The starting design is a 66-residue minibinder that lays its β-sheet against a putative restriction endonuclease domain-containing protein from Polyangiales, with a loop and a helix reaching toward the target's N-terminal segment. None of these binders has been made or tested, so structures and binding effects alike are predictions.

Target sequence: MEARDLRRMTVEEYIALDRGSDERWEYVNGEAFAMAGGSPQHVAVVGNVYFALRTALRGKPCVAFGEGLKISTPRTRAYHYPDAIVVCGALRHDERDDRAIVNPTLIVEVLSPSTADYDRGGKLVHYRSIDSFTDYLLVSIEDRTVEHHHRIEPGKWLVTTGVREGVVDLESVGATLVVAELWTDLDRLR

Starting binder: MKATIKNGQEVSYVVVRAPDDDNKVRVFRLKPDGTVTHVGTVSISDDDTDEDIAAKAVAALNAALQ

The predicted pose of the binder on its target:
């Protein structure tokens, strides 16, 4: 016997929930999910990602955002808060929620035990529905690696796994990411 | 979702699965001024209908008036 699904929350109900709460909420397929706080290591790496992106994008027509900026994927009717986002050009806002944007170029997710499977699989369905989305970085604290997904053309992606050192070339945003910078100070957080 | 609670007010609310327990939902009141209040957590079972869950949510909303 299958578990009964909850009654679907409307997008408008989700927006009210997210906007009026002390918690941030993601939304997928009629259901809202509260965002959990991160470990000190997770928070530190997210900060390192933001700093590295901000530094690499200096003087370029792209803006890096750390945690807290919501994206909308209207074609899949979902809302997510990625760990970091890069937008090139003007921000385009969601028609239903002006606090969400629809045009990220690059998204970064820093893996945690509770979200790793979704970050590797389920989120990609949503993010790949975004026309501007060309680059996805999955950062593994446990492995100290970066996995990079780069769109070659519609429906075709190049995936580079296990990048431990050196750089990740982010041609779509005119930058390179120095992988070692992501781990700054982690050994002090034991 | 909307309900009339025991003081006669019509309120808007949502229910969300509890993150650590498939047999519980959290109930949130959505106020017209834009604020959101977690009013309580209620137990559910696979046998609960939508009407059963709504009744449990309304009970939580009424209990929050106390």
């Amino acid at each position: 016997m299958e578990a009964r699904d909850l009654r679907r929350m409307t997008v408008e109900e989700y927006i009210a929930l997210d906007r009026g709460s002390d918690e941030r909420w993601e939304y997928v397929n009629g259901e809202a999910f509260a965002m959990a706080g991160g470990s000190p290591q997770h928070v530190a790496v997210v900060g390192n990602v933001y700093f590295a992106l901000r530094t690499a994008l200096r003087g370029k027509p792209c803006v890096a955002f750390g945690e807290g900026l919501k994206i909308s994927t209207p074609r899949t009717r979902a809302y997510h808060y990625p760990d970091a986002i890069v937008v090139c050009g003007a921000l385009r806002h969601d028609e239903r929620d002006d606090r969400a944007i629809v045009n990220p170029t690059l998204i970064v997710e820093v893996l945690s035990p509770s979200t790793a499977d979704y970050d590797r699989g389920g989120k990609l369905v949503h993010y790949r529905s975004i026309d501007s989305f060309t680059d996805y970085l999955l950062v593994s604290i446990e492995d100290r690696t970066v996995e990079h997904h780069h769109r070659i053309e519609p429906g075709k992606w190049l995936v580079t796994t296990g990048v431990r050192e050196g750089v990740v070339d982010l041609e779509s945003v005119g930058a390179t990411l120095v992988v070692a910078e992501l781990w700054t100070d982690l050994d002090r957080l034991r | 979702m909307k309900a009339t609670i025991k003081n006669g007010q019509e309120v808007s609310y949502v229910v969300v699965r509890a993150p650590d327990d498939d047999n519980k939902v959290r109930v949130f009141r959505l106020k017209p001024d834009g604020t959101v209040t977690h009013v309580g957590t209620v137990s559910i079972s696979d046998d609960d209908t939508d009407e059963d869950i709504a009744a449990k949510a309304v009970a939580a909303l009424n209990a929050a008036l106390q």

The binder's V14, V16, F28, L30 and V36 cover a largely nonpolar patch around target M9, L17 and W25. Binder R26 and R17 form salt bridges with target E23 and E31, respectively. Along the target's N-terminal loop, binder R17 and V25 lean on L6, and binder D50 pairs with R4 and R7. Each mutant is compared with the parent sequence, meaning the best design up to that point.

For this binder, D46S is predicted to help binding. The loop aspartate only grazes target A3 and R4, and the serine is just as peripheral, brushing target E2 and R4. Removing a negative charge near target E2 may help, though these faint contacts don't settle the reason. D46S joins the parent sequence.

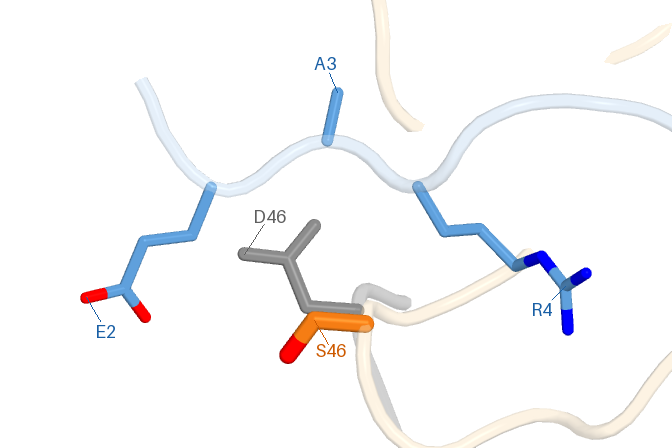
Binder D46S beside target E2, A3 and R4, with the old side chain gray, the new one orange and target residues blue. Dashes in these pictures mark polar contacts in a single prediction; the description keeps to bonds found in a majority of the models.

The mutant R26W+S46Q+D48Y is classed as strongly affinity-reducing in the prediction, and no reliable complex emerges. In the parent sequence, R26 on the third strand pairs with target E23, while the backbone of loop residue D48 hydrogen-bonds to target R4. Tryptophan cannot replace the charge pair, which is a plausible cause, but the two loop mutations may contribute too.

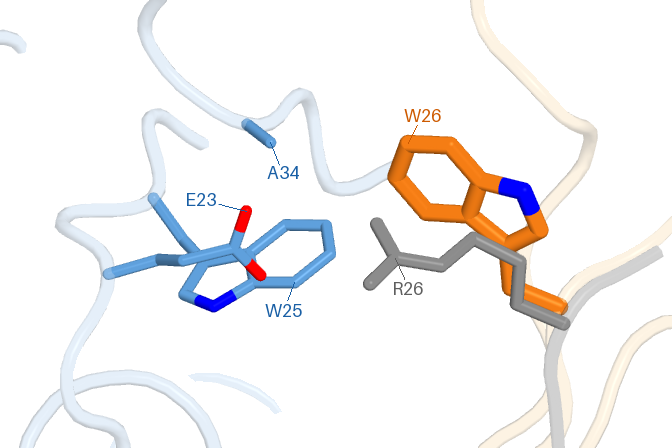
Binder R26W near target E23, W25 and A34, with the mutant laid onto the parent's pose.

The binding outlook for D50V is likely negative. This helix aspartate forms salt bridges with target R4 and R7, whereas valine merely skims target D5 and R7. Binder D22, D48 and I53 also lose contacts with target A3 and R4. The likely cost is that the basic loop loses an acidic partner and gets nothing comparable back.

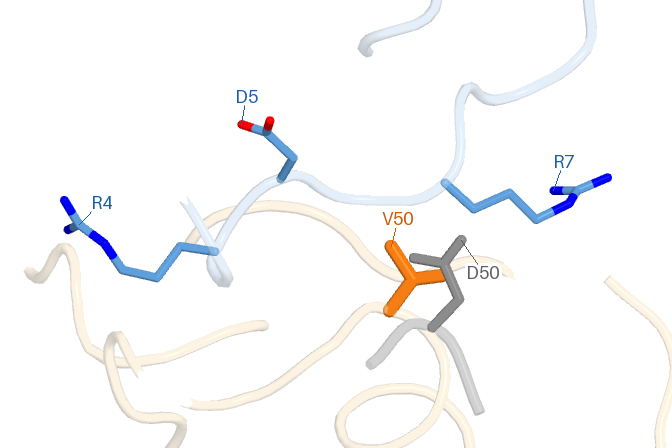
Binder D50V with target R4, D5 and R7.

With V25T, the binder is expected to bind more weakly than the parent sequence. Valine on the third strand rests against target L6, but threonine, similar in shape and more polar, finds no lasting contact. The surroundings shift as well: binder R17 loses its hydrogen bond to the target R4 backbone, and binder D50 ends up near the like-charged target D5. That rearrangement may matter more than the lost leucine contact.

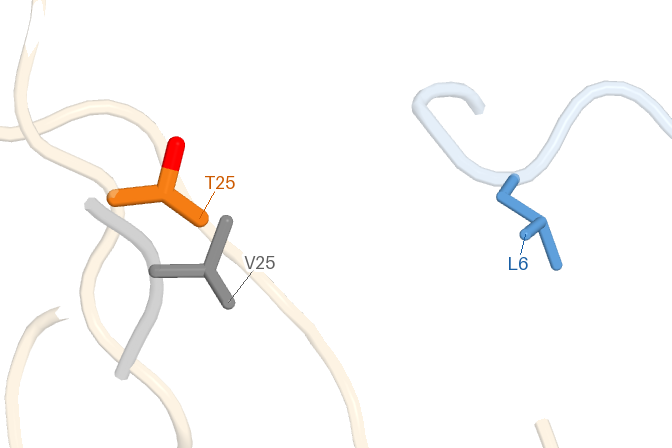
Binder V25T next to target L6.

V16D+R26Y+F28L is predicted to hinder binding severely, leaving no dependable pose. Binder V16 normally sits against target W25, and binder F28 spans target L17 and W25. This mutant puts a charge beside that nonpolar surface, shrinks the aromatic side chain covering it and removes the salt bridge to target E23. Any of these could hurt, and their effects can't be separated.

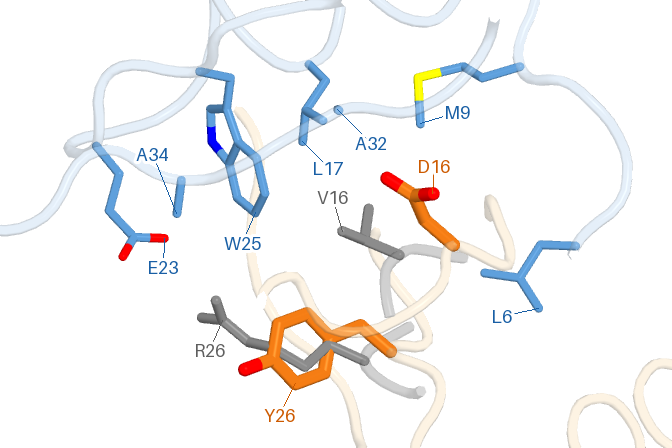
Binder V16D and R26Y laid onto the parent's pose, among target L6, M9, L17, E23, W25, A32 and A34.

V25E+R26K+S46Q falls in the affinity-reducing class, as modelled. The new E25 trades valine's contact with target L6 for salt bridges to target R4 and R7, but neither K26 nor Q46 holds on to the target. Binder R17 also loses its hold on target L6 and the R4 backbone, and now sits near R4's positive charge. Lysine keeps the charge at binder position 26 without reproducing the bridge to target E23, at least in this combination.

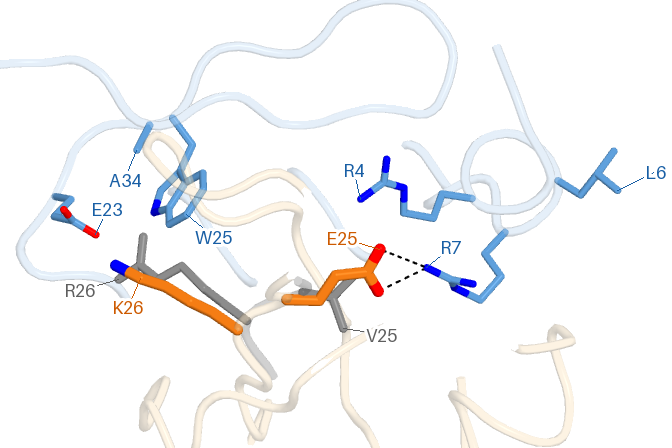
Binder V25E and R26K with target R4, L6, R7, E23, W25 and A34.

For R26Q, the predicted outlook is strongly negative. Glutamine is polar but neutral and shorter than arginine, and the bridge to target E23 disappears with no steady contact in its place. Binder R17, D22 and V25 also lose contacts along the target's N-terminal loop. Since this is a single mutation, it suggests that R26 helps position the wider interface.

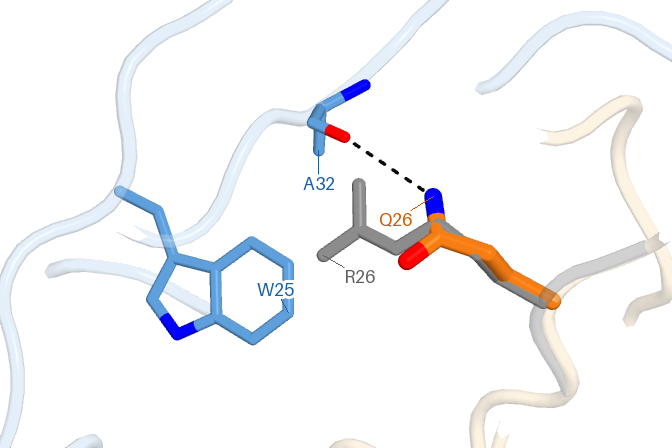
Binder R26Q near target W25 and A32, with the parent binder laid onto the mutant's pose.

F28I+L30D+S45H is computed to bind far more weakly than the parent sequence, with no convincing placement on the target. Binder F28 and L30 both lie against target L17, while loop residue S45 hardly reaches target R4. Losing the aromatic ring and putting a carboxylate beside a leucine probably spoils the nonpolar fit, although no one mutation is isolated here.

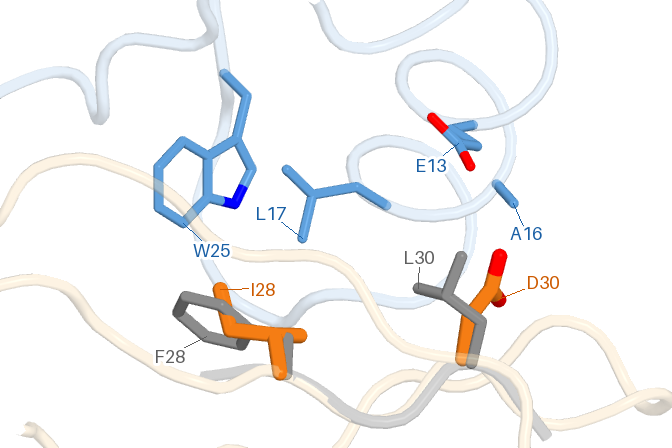
Binder F28I and L30D laid onto the parent's pose, facing target E13, A16, L17 and W25.

R26L is predicted to hinder binding greatly, and the complex no longer settles into a trustworthy pose. Leucine offers nonpolar bulk but cannot pair with target E23. Taken with the glutamine result, this points to arginine's long reach and charged tip as what the site needs.

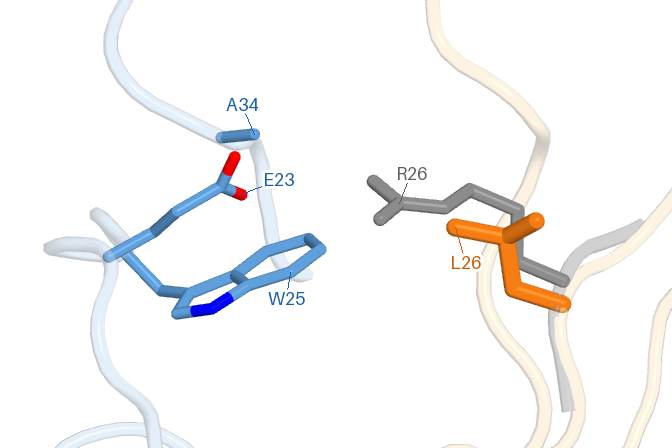
Binder R26L with target E23, W25 and A34.

The prediction classes M1S+V14A+R26K as sharply affinity-reducing, again without a reliable pose. In the parent sequence, M1 lies along target R7 and its backbone hydrogen-bonds to target E13, while V14 on the second strand nestles among target M9, E13 and L17. Smaller side chains would cover less of that surface, but the arginine facing target E23 is replaced too, so the blame can't be assigned.

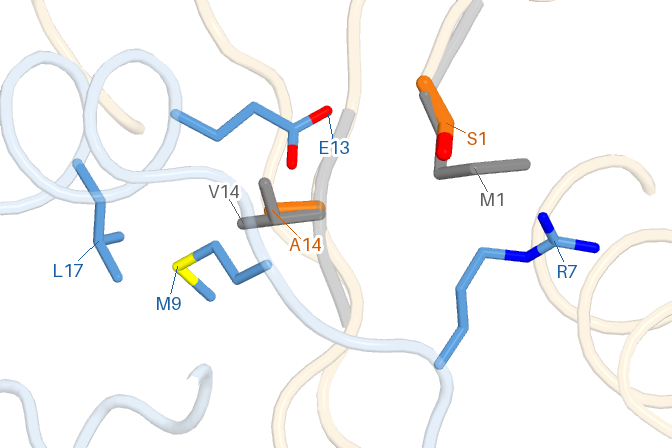
Binder V14A and M1S laid onto the parent's pose, near target R7, M9, E13 and L17.

L30A has a very poor predicted binding outlook, and no credible complex forms. The leucine on the binder's third strand presses against L17 in the target's helix, and alanine is probably too short to reach it. No charge is added and nothing else changes, so nonpolar bulk itself appears to matter here.

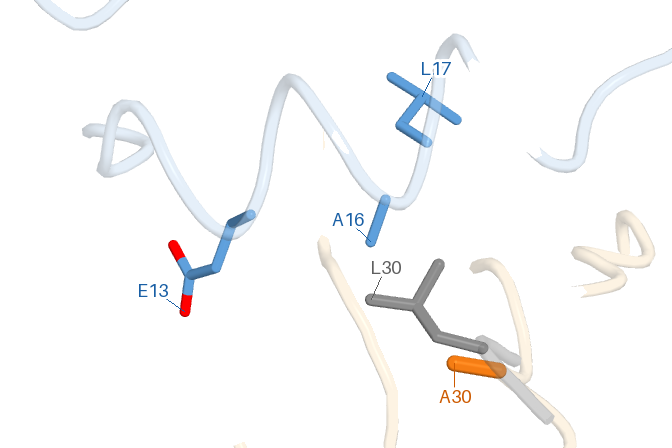
Binder L30A opposite target E13, A16 and L17.

With V14N+V36A+I44M, the binder is expected to bind much more weakly than the parent sequence, and its placement becomes uncertain. Both valines normally touch target L17, and V36 on the fourth strand also sits against target G20, sharing a backbone hydrogen bond with it. Loop residue I44 only skirts target R4 and L6. Making one valine polar and trimming the other plausibly weakens the cover over target L17, though the methionine can't be ruled out.

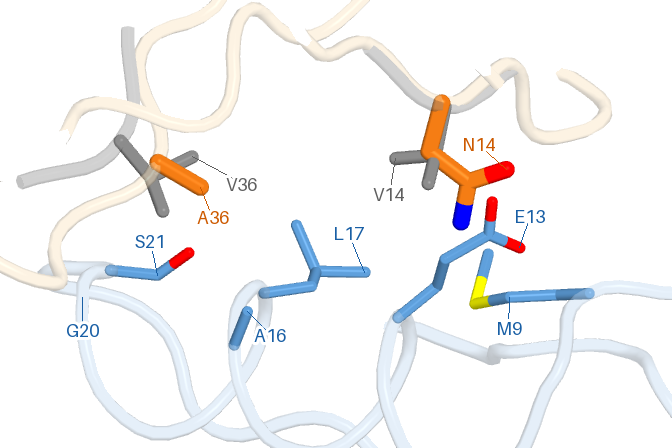
Binder V36A and V14N laid onto the parent's pose, with target M9, E13, A16, L17, G20 and S21.

R17F+S46H+T49E is predicted to hinder binding badly. Arginine on the second strand hydrogen-bonds to the target R4 backbone and lies against target L6. Phenylalanine cannot donate that bond and rests on target R7 instead. The loop residues H46 and E49 lose the faint contacts of their predecessors, and binder V14 slips off target L17. Losing the arginine is a reasonable suspect, but it isn't tested alone.

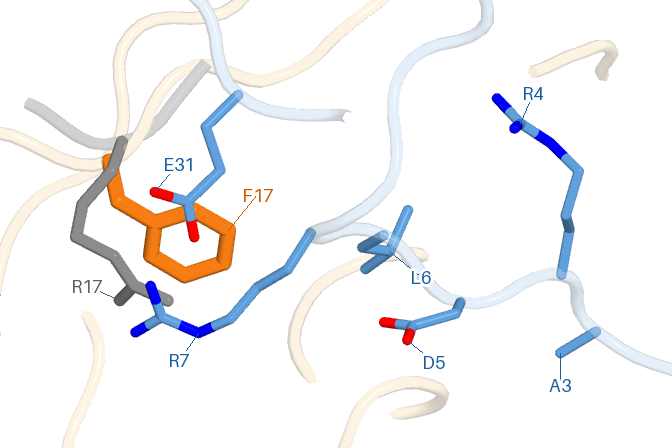
Binder R17F with target A3, R4, D5, L6, R7 and E31.

N23D+D50V+A54D is classed as affinity-enhancing in the prediction. Valine again gives up D50's salt bridges, but now settles against target R7. One helical turn along, D54 forms a salt bridge with that arginine where alanine had no steady contact, and binder I53 gains contact with target L6. Binder position 23 stays clear of the target either way, while binder D22 and D48 lose their contacts with target A3 and R4.

D50V alone is predicted to hurt, so its partners evidently change the balance. My reading is that D54 restores an acidic partner for target R7 while V50 supports the arginine's hydrocarbon stem, though N23D may also contribute. All three mutations enter the parent sequence.

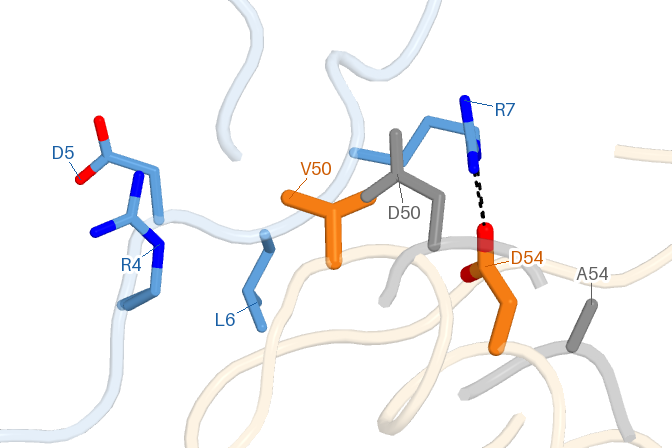
Binder D50V and A54D with target R4, D5, L6 and R7.

The binding outlook for V25A is likely neutral. In the updated parent sequence, valine only brushes target L6, so little is lost when alanine fails to reach it. Binder I53 now covers that leucine, which may explain the tolerance, but threonine was tried in a different background and isn't directly comparable. The valine stays.

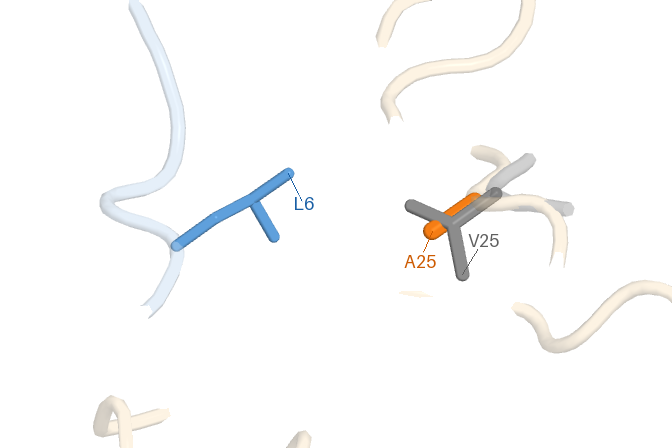
Binder V25A beside target L6.

The best design overall is the start plus N23D+D46S+D50V+A54D, with better predicted binding and a confidently modelled interface.

Final binder: MKATIKNGQEVSYVVVRAPDDDDKVRVFRLKPDGTVTHVGTVSISSDDTVEDIDAKAVAALNAALQ

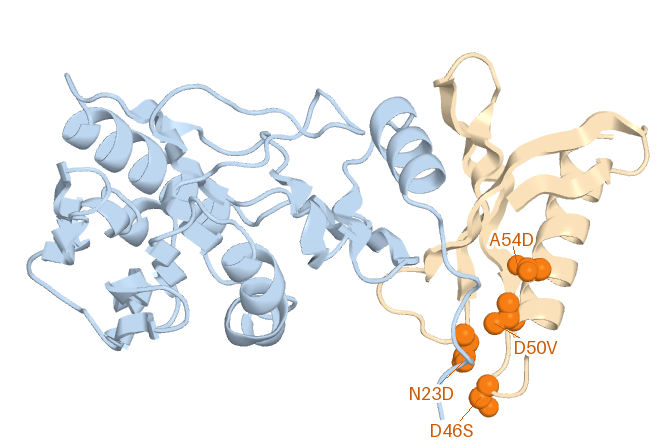
The final complex, with the target pale blue, the binder pale orange and the side chains that differ from the start as orange spheres.

For this target, the predictions favor a nonpolar sheet face over target M9, L17 and W25, supplied by binder V14, V16, F28, L30 and V36. The clearest evidence is for a full-sized hydrophobic side chain at binder position 30, since the others are changed only in combination. They also favor arginine at binder position 26, opposite target E23, where every mutant with a replacement fares worse, even those with lysine. Binder R17, which ends up against target L6 and paired with target E31, looks worth keeping on less direct evidence.

Along the target's N-terminal loop, the favored arrangement is an acidic partner for target R7 with nonpolar support nearby, as binder D54, V50 and I53 provide. Serine is preferred to aspartate at binder position 46, and position 25 tolerates alanine in the final background. The predictions argue against shrinking or charging the nonpolar face, replacing binder R26, or taking away target R7's acidic partner without supplying another.